# Shaping a minibinder against nitrogen regulatory protein P-II

The starting design is a 93-residue minibinder that sits on its target, nitrogen regulatory protein P-II from Flavobacteriaceae, using two helices and nearby loops.

Target sequence: MKLLLITAVSDFEKEIKQLLKKVNVKSYSYNNVKGVSNTTTEELNSNWFGAEHIENDSVVFYVFVDKEKVDHFFEQVHLFNSKLDSVSKIHLASFNIEKHN

Starting design: SREEPIAFLKQLEKQTEKIIAKVESGESLGIIHHDIRLISQKVEQYKDKPNFQKIIELARRMAAEKSEDYAVLRKQLKKYLKDVRKLLREVEN

The predicted pose of the binder on its target:
Amino acid sequence: MKLLLITAVSDFEKEIKQLLKKVNVKSYSYNNVKGVSNTTTEELNSNWFGAEHIENDSVVFYVFVDKEKVDHFFEQVHLFNSKLDSVSKIHLASFNIEKHN
Amino acid sequence: SREEPIAFLKQLEKQTEKIIAKVESGESLGIIHHDIRLISQKVEQYKDKPNFQKIIELARRMAAEKSEDYAVLRKQLKKYLKDVRKLLREVEN
Repeated sequence: MKLLLITAVSDFEKEIKQLLKKVNVKSYSYNNVKGVSNTTTEELNSNWFGAEHIENDSVVFYVFVDKEKVDHFFEQVHLFNSKLDSVSKIHLASFNIEKHN
Repeated sequence: SREEPIAFLKQLEKQTEKIIAKVESGESLGIIHHDIRLISQKVEQYKDKPNFQKIIELARRMAAEKSEDYAVLRKQLKKYLKDVRKLLREVEN
């Protein structure tokens, strides 16, 4: 079993739920947060939407998942992120669990 | 200056046309709504510039429209695009 930590702008909340359903994840928890990013000079020059400091309404998901589903979920997130014109991608990490119930 | 609002409106026109194309292709609503919100964020950076007040008012009206119906989104975005183009002509003249 692995722990997935997923962060994104709140606009993507429904899409993250759909991606989790697609890989047959049965349960998860999530909460609203503020997400902050600071834009590089290169991003400001290359993207009309660029700004030096961005604070967004964001969401965090906490998912206990079978190890076998992790690679498929990463692939689905990668495909979603490839459709984005912006820097506001879904961020995803997988963690080993020393002990779980 | 007039040139700064003109350049901004031309970008706004371009970005709105891209969003309309995404609606017409059936892109996910989260991506479409996010793109609309990004326009609002960009416009809000200019809230203290007197030359941008009409642009800000227009973009705020658009950002308030978060339909989950593709036909409604398409209609509202096309109306917004028409208003952007009208304002661009007024500023250029």

On binder helix 1, Phe8, Gln11 and Gln15 gather around Trp48 in a target loop. On helix 2, Leu38 and Ile39 cover target Phe49, His34 lies against target Val9, Asp11 and Phe12, and Arg37 forms a salt bridge with that aspartate.

All structures and effects described here are computed predictions, untested by experiment. Each step changes the incumbent, the best design so far, and is compared with it.

## 1. What does Q11E do on helix 1?

The predicted effect is neutral, so the starting design stays. Glutamate is close to glutamine in size and rests against target Trp48 just as it does.

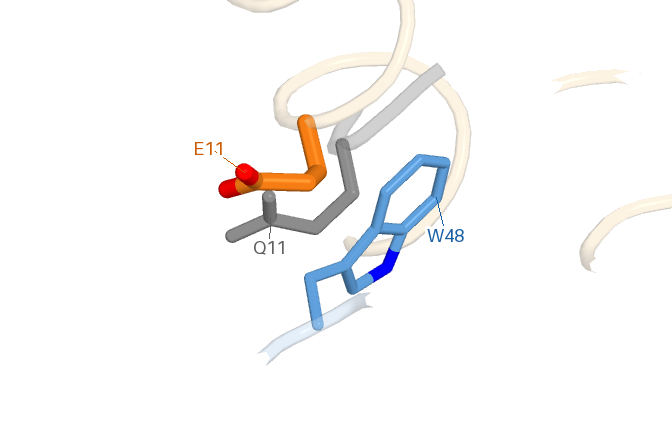
Q11E beside target Trp48, with the old side chain gray, the new one orange and the target blue. Here and below, any dashes link polar atoms that lie close in one sampled model; a bond that most other predictions lack is treated as absent in the text.

## 2. What about Q11E/D35Y, spanning helices 1 and 2?

The predicted effect is positive, and both changes are kept. Since Q11E alone is neutral, D35Y probably supplies the gain. Binder Asp35 puts a negative charge near target Asp85. Tyrosine removes that repulsion, hydrogen-bonds to Asp85, including its backbone, and lays its ring against target Phe49 and Val87. This apparently outweighs losing the salt bridge from binder Lys22 to Asp85.

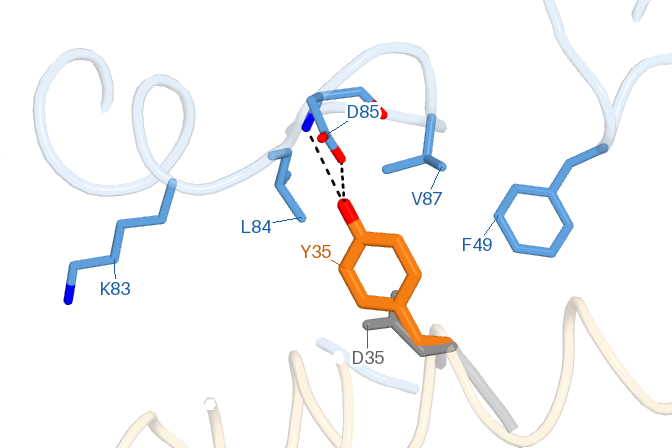
D35Y with target Phe49, Asp85 and Val87.

## 3. How does Q15D/S28I fare, in helix 1 and the following loop?

This pair has a negative predicted effect and is dropped. Ile28 adds contact with target Phe80 and Lys83, but the short, charged Asp15 gives up target Trp48 and Phe49. Binder Phe8 and Glu11 also lose Trp48. Loosening that aromatic patch is a plausible cause, though neither change is tested alone.

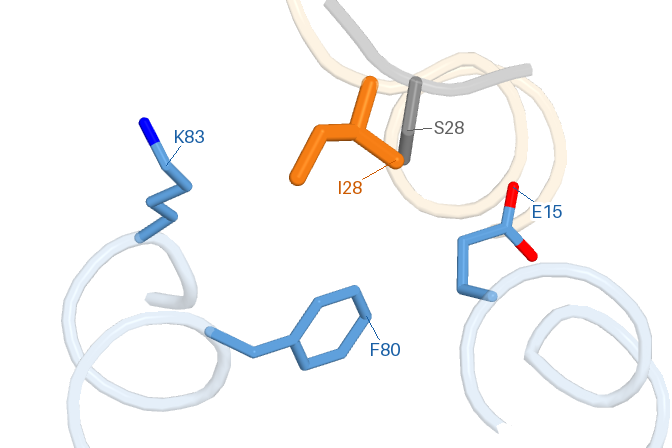
S28I with target Glu15, Phe80 and Lys83.

## 4. Does A7R on helix 1 matter?

Its predicted effect is negligible, and Ala7 stays. Neither alanine nor the much longer arginine makes lasting contact with the target.

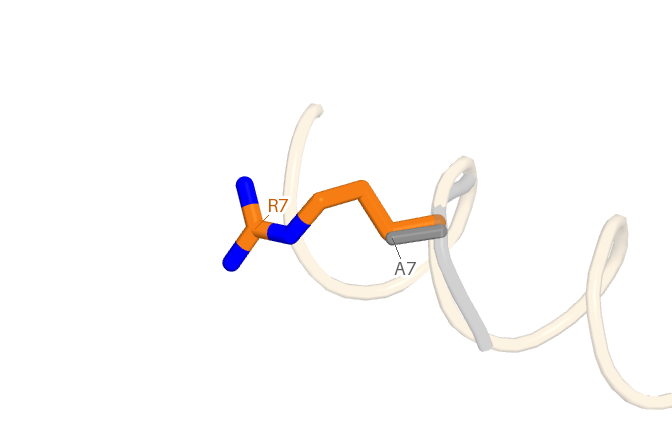
A7R, with no target residue close enough to draw.

## 5. What follows from R37L/E68N, in helix 2 and a later loop?

The predicted effect is neutral, and the incumbent stands. The salt bridges to target Asp11 and Lys14 disappear, as does the hydrogen bond from Arg37 to target Asn56. However, binder Lys66 now pairs with Asp11, which may compensate.

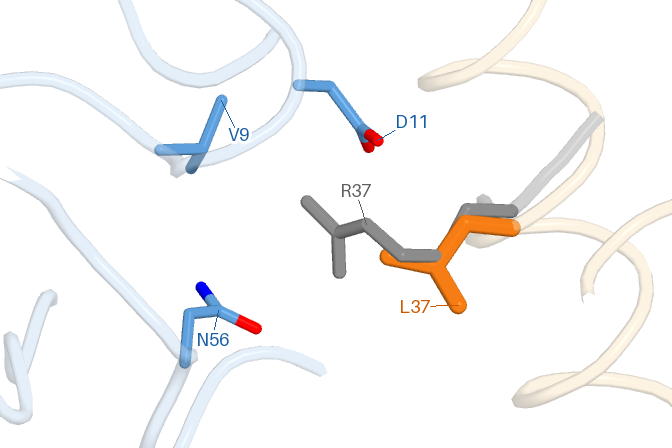
R37L with target Val9, Asp11 and Asn56.

## 6. What does H34Y do on helix 2?

With a positive predicted effect, H34Y joins the incumbent. Tyrosine keeps histidine's packing against target Val9, Asp11, Phe12 and Val87 and extends it to Ser88. It trades a hydrogen bond to Asp11 for one to the Ser88 backbone. The larger ring with its polar tip seems to fit this partly hydrophobic patch more fully.

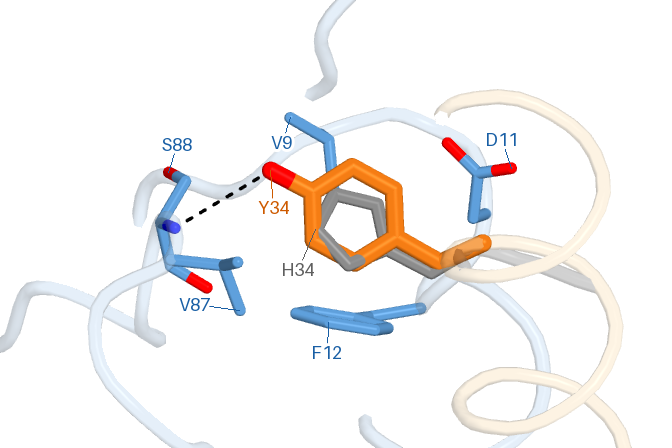
H34Y with target Val9, Asp11, Phe12, Val87 and Ser88.

## 7. What if both neighbors change, as Y34H/Y35L?

The predicted effect is strongly negative, so both tyrosines stay. His34 undoes the previous gain. Leu35 still touches target Val87, but loses target Phe49 and has no hydroxyl to bond with the Asp85 backbone. Both changes probably contribute.

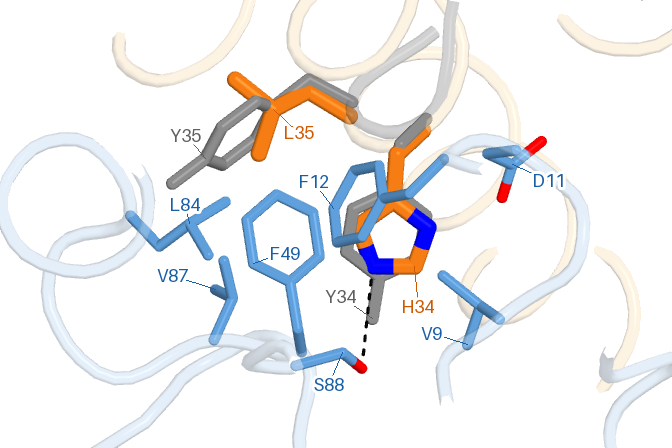
Y34H/Y35L with target Asp11, Phe12, Phe49, Val87 and Ser88.

## 8. How does helix 2 take Y34R/K42R?

The pair is rejected, with a large negative predicted effect. Arg42 preserves lysine's contacts with target Trp48, so suspicion falls on Arg34, without proof. It gains a salt bridge to target Asp11 and a hydrogen bond to Asn56, but leaves Val87 and Ser88. Charge pairing appears a poor substitute for the ring's fit.

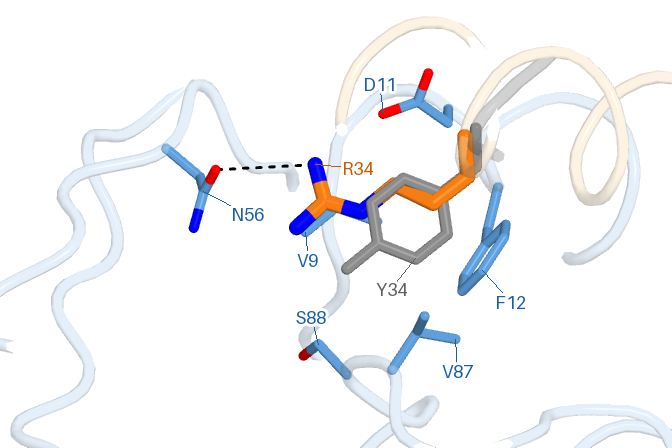
Y34R with target Asp11, Asn56, Val87 and Ser88.

## 9. What comes of K14I on helix 1?

There is no appreciable predicted effect, and Lys14 remains. Whether charged or hydrophobic, this side chain has no steady partner on the target.

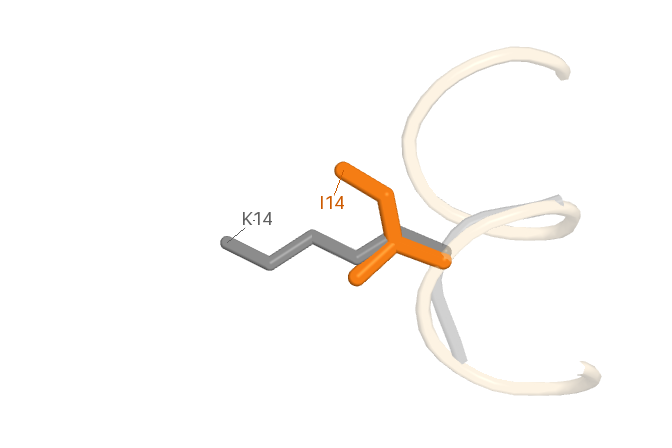
K14I, with no target residue near enough to show.

## 10. What happens with another ring on helix 2, Y35W?

Here the predicted effect is strongly negative, and Tyr35 is retained. Tryptophan still meets target Phe49 and Val87, but the hydrogen bond to the Asp85 backbone is gone. Leucine lacks it too, suggesting that tyrosine's hydroxyl matters, although tryptophan's bulk may also hurt.

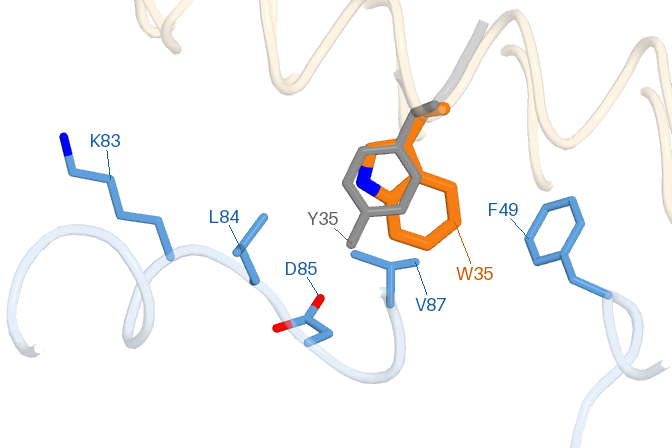
Y35W with target Phe49, Asp85 and Val87.

## 11. What does E11Y/K42I do across helices 1 and 2?

A large negative predicted effect rules it out. Lys42 lies along target Trp48 and hydrogen-bonds to its backbone, a bond isoleucine's side chain cannot make. The binder shifts: both new residues meet target Phe49 instead, and binder Phe8, Leu12 and Gln15 also lose Trp48. That rearrangement probably explains the cost, but either change could drive it.

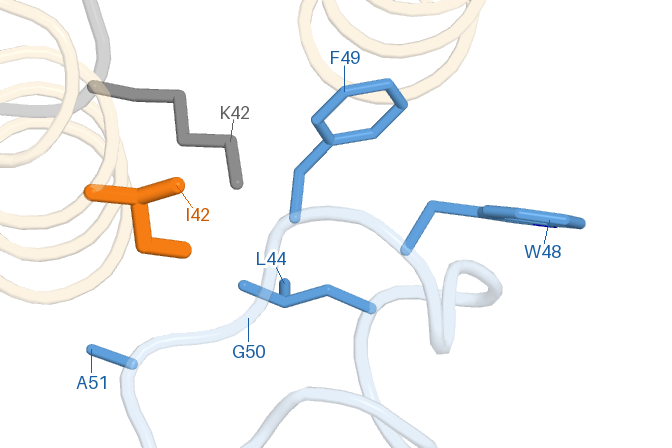
K42I with target Leu44, Trp48, Phe49, Gly50 and Ala51.

## 12. Does the isomer swap L38I matter on helix 2?

Yes, its predicted effect is negative, and Leu38 stays. Leucine spans target Phe49 and Val87, whereas isoleucine, branching nearer the backbone, reaches only Phe49. Binder Tyr34 also loses Val87 and its bond to the target Ser88 backbone. New hydrogen bonds from both tyrosines apparently do not make up the difference.

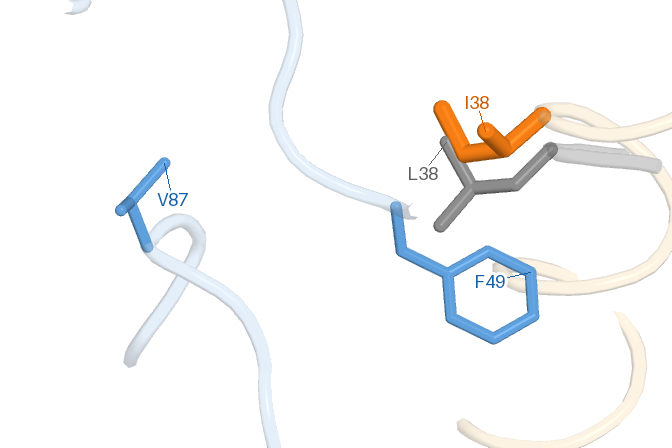
L38I with target Phe49 and Val87.

## 13. How does E11L/L12Y fare on helix 1?

The predicted effect is negative, and neither change is kept. Leu11 maintains contact with target Trp48, but Tyr12 only grazes the ring that Leu12 rests against. Poorer packing there may be responsible, though the two changes are not separated.

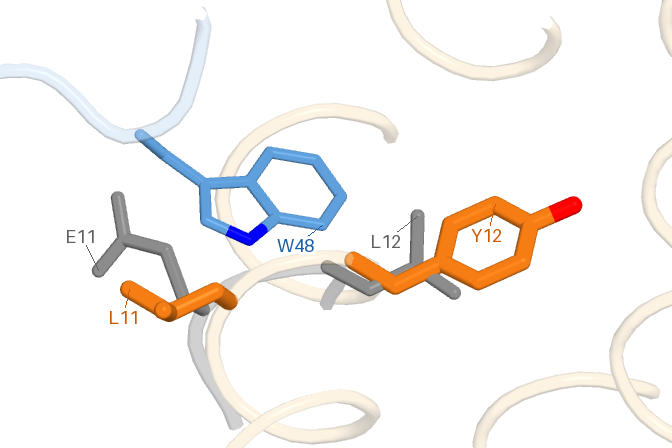
E11L/L12Y beside target Trp48.

## 14. What about the single change E11I?

Its predicted effect is also negative, leaving Glu11 in place. Isoleucine still touches target Trp48, but binder Leu12 no longer does. A branched hydrophobic residue here may disturb its neighbor's fit.

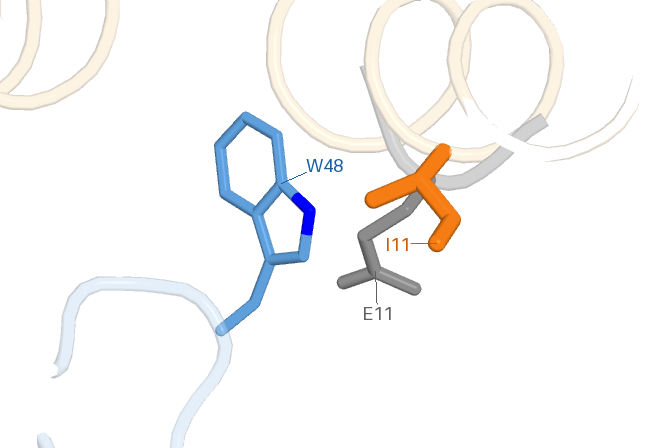
E11I beside target Trp48.

## 15. What results from Q15N/Y34H, on helices 1 and 2?

The incumbent holds, as the predicted effect is negative. Asn15 preserves contact with target Trp48 and Phe49. His34 regains a hydrogen bond to target Asp11 but gives up Val87 and Ser88. Given step 6, losing the tyrosine is the likelier cause.

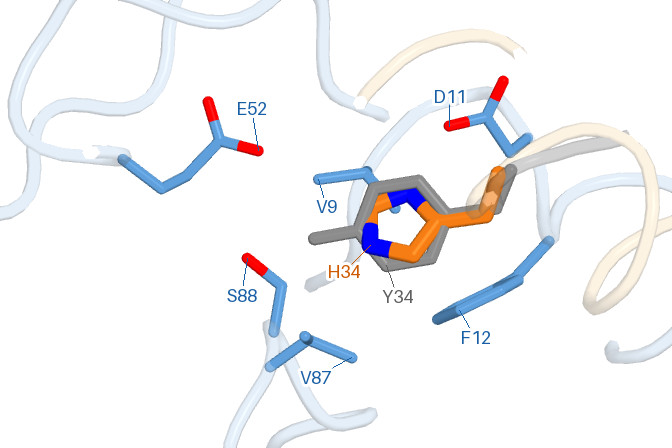
Y34H with target Val9, Asp11, Phe12, Val87 and Ser88.

## 16. What does S28H do in the loop before helix 2?

The predicted effect is positive, and His28 is carried forward. The small serine only brushes target Glu15, Phe80 and Lys83, while histidine settles against all three. A polar ring plausibly suits this charged and aromatic surface. Isoleucine reaches the same residues in step 3, where Q15D may mask a benefit.

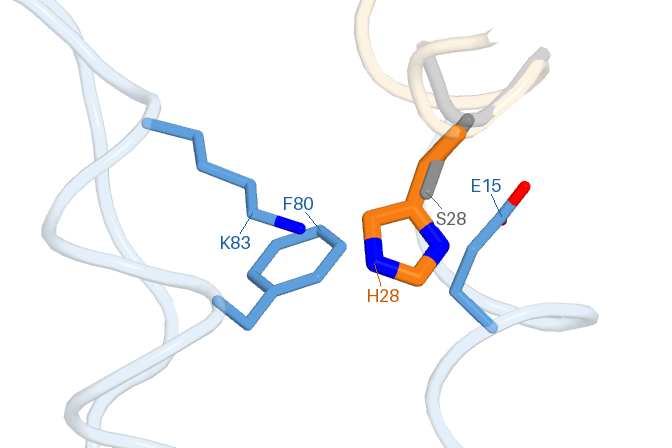
S28H with target Glu15, Phe80 and Lys83.

## 17. How does R37Q fare on helix 2?

Its predicted effect is strongly negative, so Arg37 stays. The shorter, uncharged glutamine loses both the salt bridge to target Asp11 and the hydrogen bond to target Asn56. Step 5 tolerates the same losses, perhaps because binder Lys66 takes over at Asp11 and His34 is still present. No such replacement appears here.

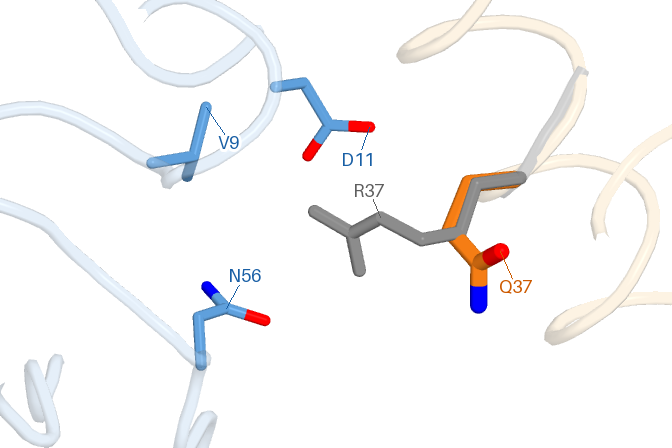
R37Q with target Val9, Asp11 and Asn56.

## The resulting design

The best design comes from step 16 and carries Q11E/S28H/H34Y/D35Y. Relative to the start, the combined predicted effect is strongly positive, and the interface is modelled with confidence.

Final sequence: SREEPIAFLKELEKQTEKIIAKVESGEHLGIIHYYIRLISQKVEQYKDKPNFQKIIELARRMAAEKSEDYAVLRKQLKKYLKDVRKLLREVEN

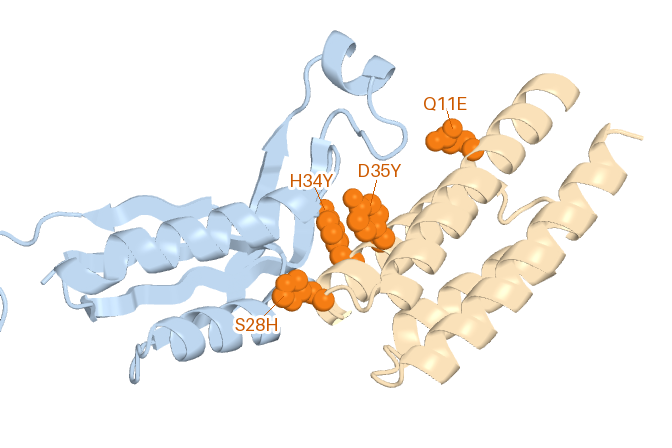
The final complex, with the target pale blue, the binder pale orange and side chains that differ from the start as orange spheres.

## What this target wants from a binder

The predictions favor tyrosines at binder positions 34 and 35, each combining ring packing with a hydrogen bond to the target backbone, at Ser88 and Asp85 respectively. Nearby, they favor leucine at 38 to span target Phe49 and Val87, arginine at 37 to pair with target Asp11, and histidine at 28 to reach target Glu15, Phe80 and Lys83.

They also favor keeping target Trp48 surrounded by binder Phe8, Leu12, Gln15, Lys42 and glutamate or glutamine at 11, though much of that evidence comes from paired changes. Binder positions 7 and 14 lie outside the interface and are indifferent to the changes tried.

The models argue against a negative charge beside target Asp85, replacing either tyrosine, isoleucine at binder position 11 or 38, and leaving target Asp11 without a positively charged partner.